# Tuning a minibinder against a DUF427 domain-containing protein

The target is a DUF427 domain-containing protein from Actinomycetes.

Target sequence: MTDRPVLQPTAAHPITIEPTGRRVTVRINGEVVAQTDTALTLQESTYPAVQYIPLADVVAPLTRSDTTTYCPFKGEAHYFHVAGVDDAIWTYEEAYPAVAEITGRVAFYTDKADVIVGA

Starting binder sequence: GLTPAELFARYDRLAALLGPDWREYFHDADIVVAFMYNYGLVESPAEAAEAKRVFRRSPELMRLLRNPEPPR

Backbone model:
């Protein structure tokens, strides 16, 4: 058992989570794989914004991957395959308290899926 | 301002503080500087921003990082 370090967001490395406030539609190879009106936008440090979509709003079948990664701010990430694309989706099943709002939500790699915000 | 040598000394001290698995967490400059700030090796947001710039401009320091996909 390894004790992994945990970090809290700070002014030096901020994380904010806010309602996206617009419809988010995700397509892979032209097909809608998720659509929601209740996405959250996560903004972290210098990174591009991420849309966190409720798992229940994913309409395509998911296959659980064996891939895991670790983020000291968010915890252990698990992955899904979707629409024949490996590891296109990640999720933090038990996100750390500072970002607990993203628990039960999924996000898509934008080089593997077309994530469209707005009408 | 902060030099690459000074930043390397703080990186080295941070690695010692984190213990034997420290390399597993050092994915990019933002994460390393976040650790430095959390551990008091960088003391203000302004110093953190400078540390990130120096890190990114130094090939020697950038070669120390794990090169995985950035966490989101």

Nothing here is measured: both the structures and the effects on binding are computed predictions.

## Mutant 1

In the model, A34M, Y37D, R56H and R72E render the binder far less sticky toward the target than the parent sequence, here the starting design. In the parent, binder A34 sits against target H13 and F73, Y37 covers target T10 and A12, R56 grazes target T46, and the R72 backbone hydrogen-bonds to target Y52 and K74. The mutant cannot be placed reliably, so its contacts are unknown and no single substitution can be blamed.

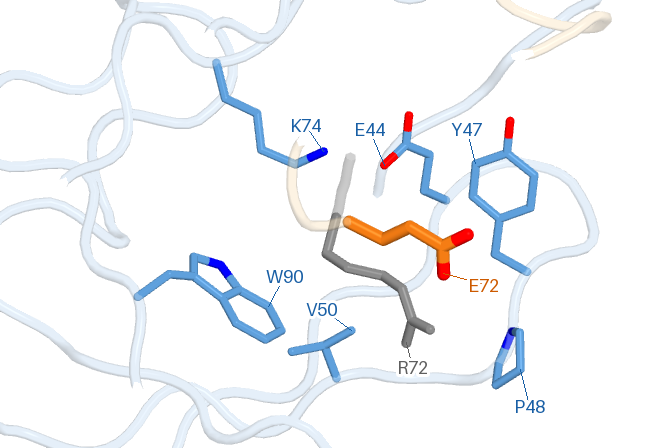
R72E near target Y47, K74 and W90, with the old side chain in gray, the new one in orange and target residues in blue. Only one of the repeated predictions is pictured each time, with dashes for its possible hydrogen bonds; the description keeps to bonds found in a majority of the models.

## Mutant 2

Y25F, D28P, F35Q and A48T raise a flag: a large predicted affinity loss. In the parent, binder Y25 rests on target P5 and Y70, D28 hydrogen-bonds to target Y47, F35 lies against target P5, L7 and P72, and A48 meets target A12. No dependable complex emerges. Plausibly, proline cannot replace the hydrogen bond, and glutamine is too polar for a proline and leucine surface.

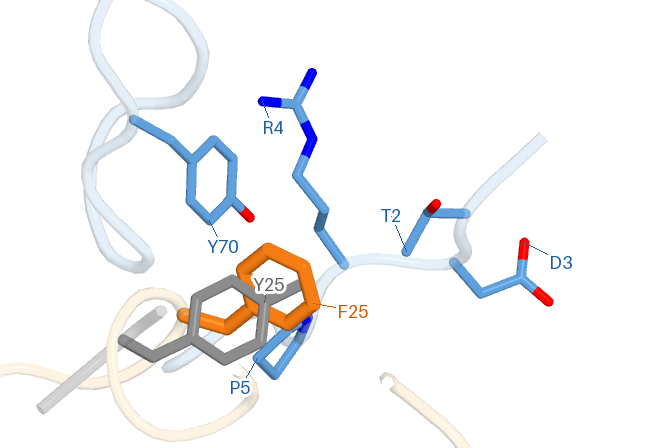
Y25F near target P5 and Y70, with the mutant laid onto the parent's pose.

## Mutant 3

Given D30L and P71Y, the mutant is expected to fall far short of the parent sequence in binding. On binder helix 2, leucine keeps the contact with target Y47 but cannot make aspartate's hydrogen bonds to target S45 and T46. In the binder's tail, Y71 newly reaches target P48 and W90. The lost hydrogen bonds may outweigh the added packing, though the tyrosine could carry its own cost.

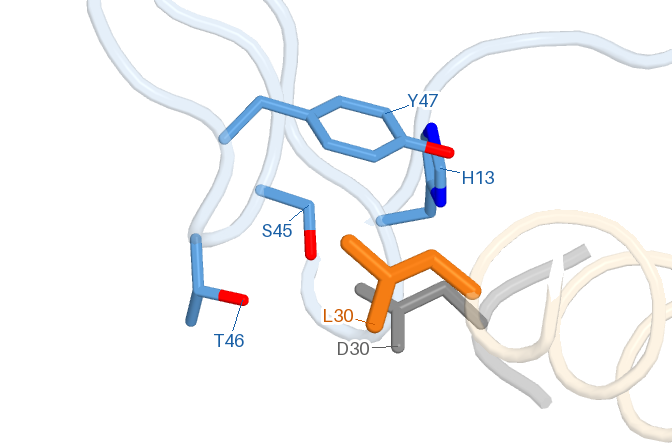
D30L beside target S45, T46 and Y47.

## Mutant 4

There is reason to expect that L18P, D30L, F35L and N38D make binding much weaker. The model finds no convincing placement. Position 30 again loses its polar group, while binder F35 and N38, both against target L7 in the parent, become smaller and charged, respectively. Binder L18 only brushes target P5, but a proline there could disrupt helix 1.

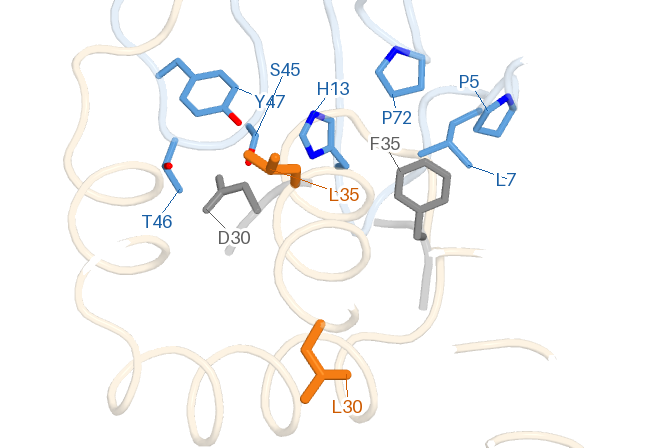
F35L and D30L near target L7, Y47 and P72, with the mutant laid onto the parent's pose.

## Mutant 5

With A34F and E69V, the binder is predicted to bind far less avidly. Its position on the target becomes uncertain. In the parent, binder E69 has no lasting target contact, whereas A34 sits directly against target H13 and F73. The likelier problem is therefore a bulky ring in a space suited to a methyl group.

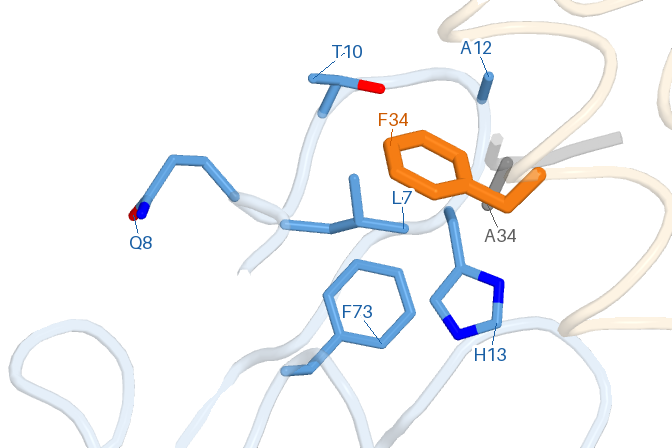
A34F among target L7, H13 and F73.

## Mutant 6

As modelled, D21A, A34R, F35M and E69V leave the binder much less sticky. Again there is no trustworthy complex to inspect. Binder loop residues D21 and E69 have no steady partners in the parent, which points toward helix 2: arginine would bring bulk and charge against target H13 and F73, and methionine removes the ring that covers target P5, L7 and P72.

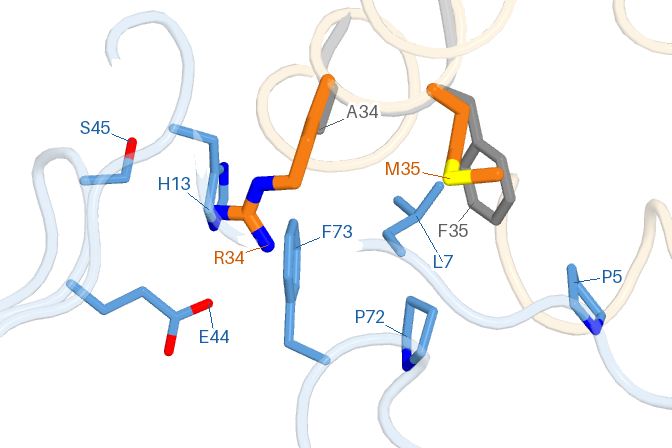
A34R and F35M near target L7, H13, P72 and F73, with the mutant laid onto the parent's pose.

## Mutant 7

The forecast for I31V and A34L is a large affinity loss. Both binder positions touch target F73 in the parent, and both remain hydrophobic, yet the mutant fails to settle on the target. Shape appears to matter here: leucine may crowd position 34, while the shorter valine may leave a gap at 31.

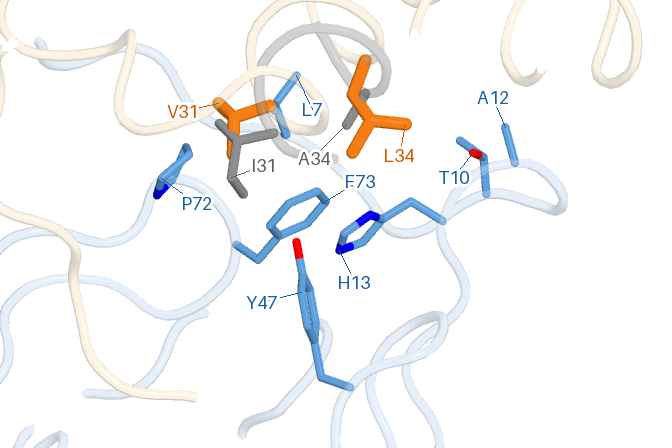
A34L and I31V beside target H13, P72 and F73.

## Mutant 8

Given D28H, I31Y, Y37Q and N38H, the mutant is expected to fall short of the parent sequence in binding. Binder Y31 spreads over target H13, E44, C71, P72 and F73 and hydrogen-bonds to E44, while binder H38 still meets target L7. However, binder H28 lacks the hydrogen bond to target Y47, Q37 only skims target T10 and A12, and binder P45 and A48 let go of target A11 and A12. Richer contacts at one position apparently do not cover losses across the interface.

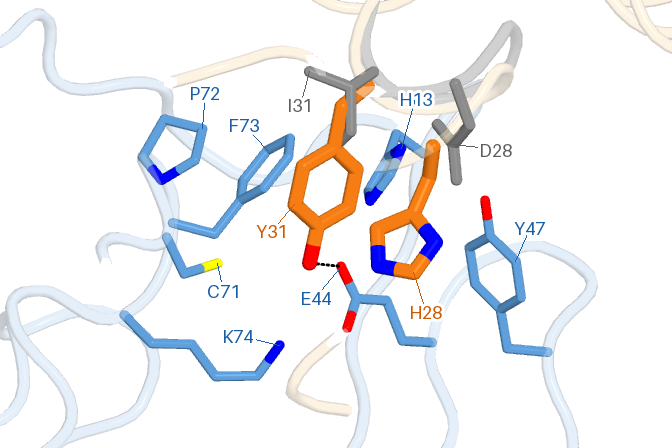
I31Y and D28H among target H13, E44, Y47 and F73.

## Mutant 9

E69I and R72Q are expected to make binding neither appreciably stronger nor weaker, and the parent sequence stays. Binder I69 only grazes target Y109. Binder Q72 rests on target Y47 and retains the hydrogen bonds to target Y52 and K74. Those bonds come from the binder's backbone, which is probably why they can survive a change of side chain.

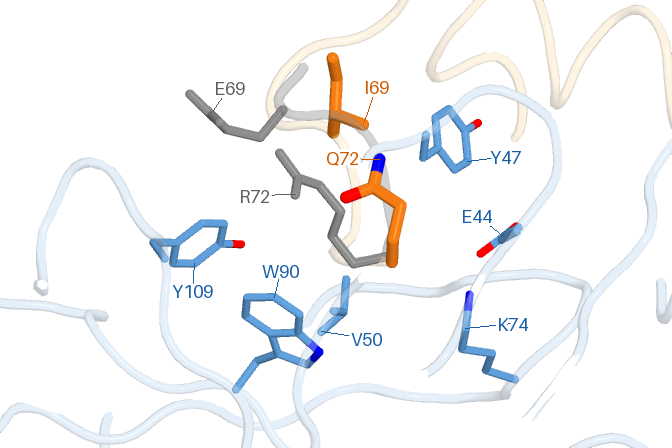
R72Q and E69I near target Y47, K74 and Y109.

## Mutant 10

With R23M and N67K, the prediction is that the binder may well bind just as before. Both positions lie in binder loops, and neither holds a steady target contact before or after substitution, which fits the neutral result. Neither is carried forward.

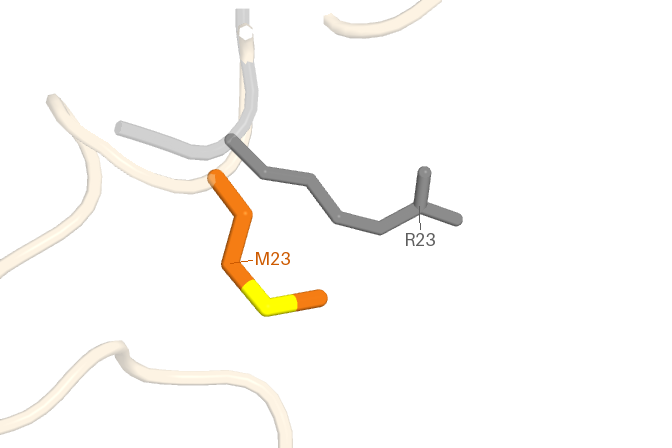
R23M, with no target residue close enough to be drawn.

## Mutant 11

In the computed complex, I31M and P45V render the binder stickier toward the target. Where isoleucine touches target F73, the longer, flexible M31 also reaches target P72. Binder V45 keeps proline's contact with target A11, although binder A48 eases away from target A12. Better coverage of the target's P72 and F73 is a reasonable explanation, but the change in helix 3 may contribute too. Both substitutions enter the parent sequence.

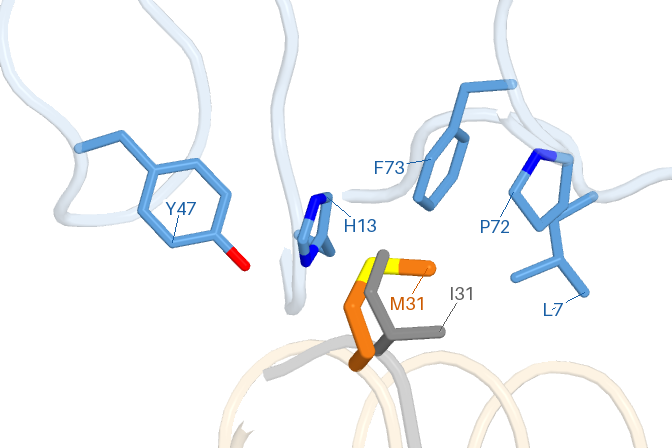
I31M beside target P72 and F73.

## Mutant 12

A34I and R56H draw a flag for a large predicted affinity loss against the new parent. Binder I34 keeps target H13 and F73 and adds A12, while binder H56 loses a faint contact with target T46. Elsewhere, binder D30 loses its hydrogen bonds to target S45 and T46, and binder D28 no longer lies against target Y47. The larger residue at 34 may wedge helix 2 away from these partners.

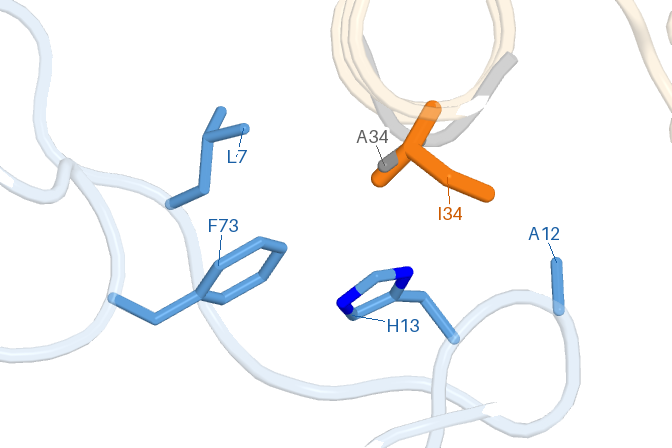
A34I against target A12, H13 and F73.

## Mutant 13

Given D30K and R72K, the mutant is expected to bind far less well than the parent sequence. Binder K30 still hydrogen-bonds to target T46 but no longer to S45. The backbone of binder K72 holds target Y52 but releases K74, and binder K52 loses its bond to the backbone of target A12. Charge reversal at 30 is a natural suspect, but the conservative tail substitution cannot be cleared.

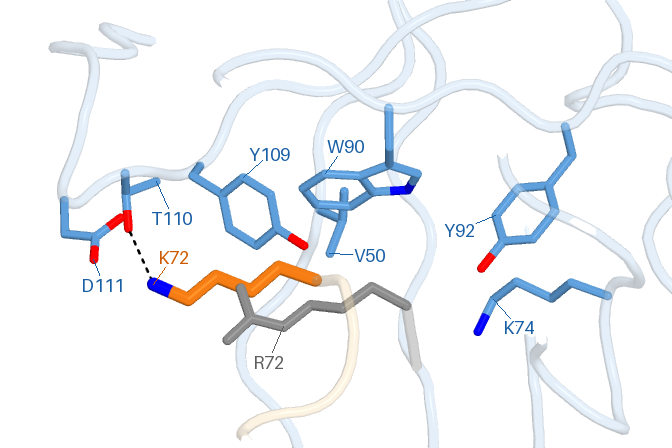
R72K near target V50, K74 and W90.

## Mutant 14

There is reason to expect that L17I, H27W, K52R and E69K make binding stronger. Binder H27 has no steady partner, whereas W27 lies across target Y70, C71 and P72. Binder E69 merely brushes target Y109, whereas K69 rests against it and forms a salt bridge with target D111. Binder R52 preserves the hydrogen bond to the backbone of target A12, and position 17 stays out of the interface.

Binder Y25, P71 and R72 also gain contacts with target P72, T69 and V50, respectively. The broad ring and the complementary charge are the likeliest contributors, though neither is tested alone. All four substitutions join the parent sequence.

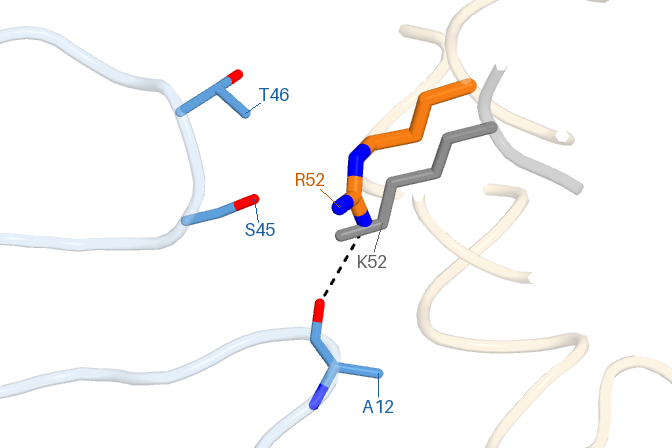
K52R near target A12, S45 and T46.

## Mutant 15

With D21E and M62Q, the binder is predicted to bind about as avidly as its updated parent. Neither position, in a binder loop and helix 4 respectively, engages the target before or after. Binder W27 slips off target Y70 and binder R72 off target V50, suggesting that these particular contacts are dispensable. The parent sequence is retained.

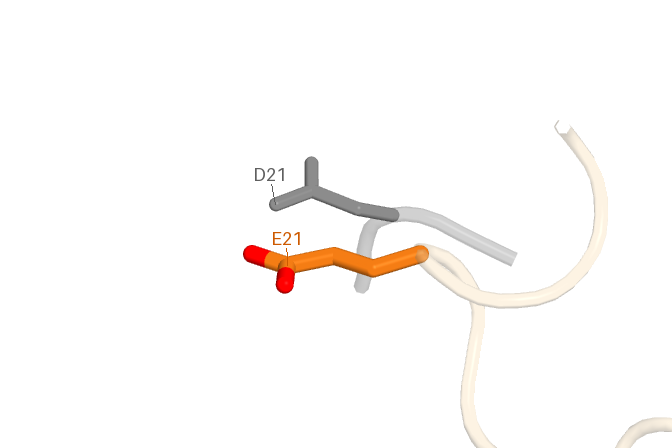
D21E, with no target residue near enough to show.

## Mutant 16

In the model, N38S, V45R, R52P and R72K make the binder far less sticky. Binder S38 and R45 scarcely reach target L7 and A11, their predecessors' partners. Binder P52 loses the bond to the backbone of target A12 and may distort helix 3. As in mutant 13, binder K72 gives up the hydrogen bond to target K74, here moving from target Y47 and V50 onto W90. The damage is probably shared.

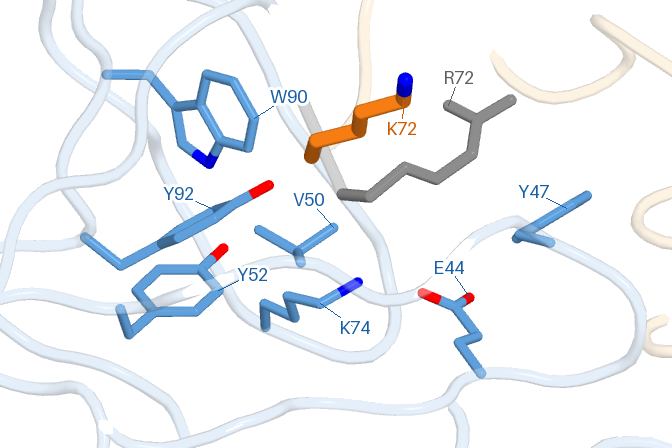
R72K among target Y47, V50, Y52, K74 and W90.

## Mutant 17

For Y25R and D28E, the model signals a large affinity loss. Binder E28 keeps both the packing and the hydrogen bond with target Y47. Binder R25, however, retains target P5 while losing Y70 and P72, and nearby binder W27 loses target Y70 and C71. This suggests that the ring at 25 both covers the target and helps position the tryptophan, although a cost from the longer acid remains possible.

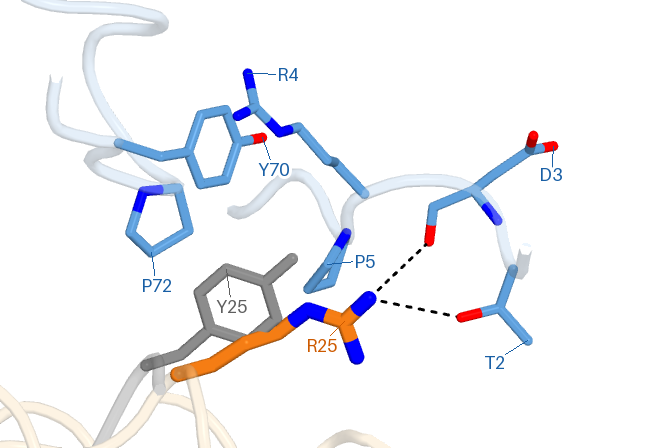
Y25R near target R4, P5, Y70 and P72.

## Mutant 18

Given M31G, Y37T, A48E and P70I, the mutant is expected to trail the parent sequence badly in binding. No reliable arrangement is found, so any explanation rests on the parent. Glycine removes the side chain covering target P72 and F73 and may loosen helix 2, while threonine offers less surface to target T10 and A12. Binder A48 and P70 only graze target A12 and Y109, so their part is harder to judge.

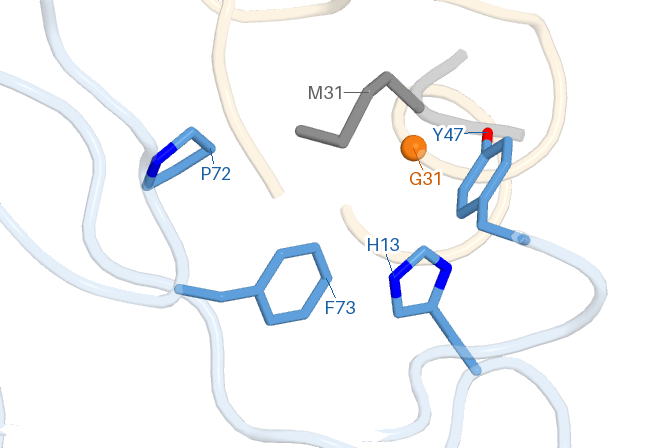
M31G near target H13, P72 and F73.

## What this target wants from a binder

The best design is mutant 14, which carries L17I, H27W, I31M, P45V, K52R and E69K and is predicted to bind far better than the start, with a confidently modelled interface.

Final binder sequence: GLTPAELFARYDRLAAILGPDWREYFWDADMVVAFMYNYGLVESVAEAAEARRVFRRSPELMRLLRNPKPPR

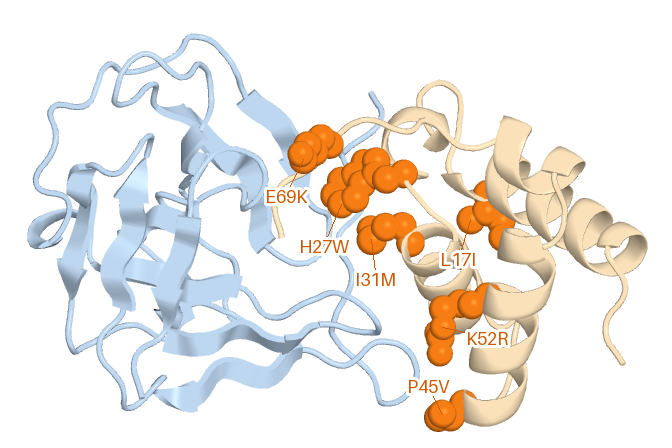
The whole final complex, with the target in pale blue, the binder in pale orange and side chains that differ from the start as orange spheres.

The predictions favor broad nonpolar coverage of target P5, L7 and Y70 through F73, supplied by aromatic binder residues at 25, 27 and 35 and methionine at 31. Beside these, they favor alanine at 34: every mutant with a larger residue there fares far worse, though each carries other changes too. They also favor an acid at binder 28 to hydrogen-bond with target Y47, and aspartate at 30 for target S45 and T46.

Along target L7 to A12, the favored binder has N38, Y37 and V45 for packing, and arginine or lysine at 52 to reach the target backbone. Its tail offers lysine at 69 to target Y109 and D111, and the backbone of residue 72 to target Y52 and K74, a pairing seen with arginine or glutamine but incomplete with lysine.

The predictions disfavor designs that crowd position 34, replace D30, strip large side chains from the nonpolar patch or put proline into the helices at 18 or 52. Substitutions away from the interface, such as those at 23, 62 and 67, appear to offer little.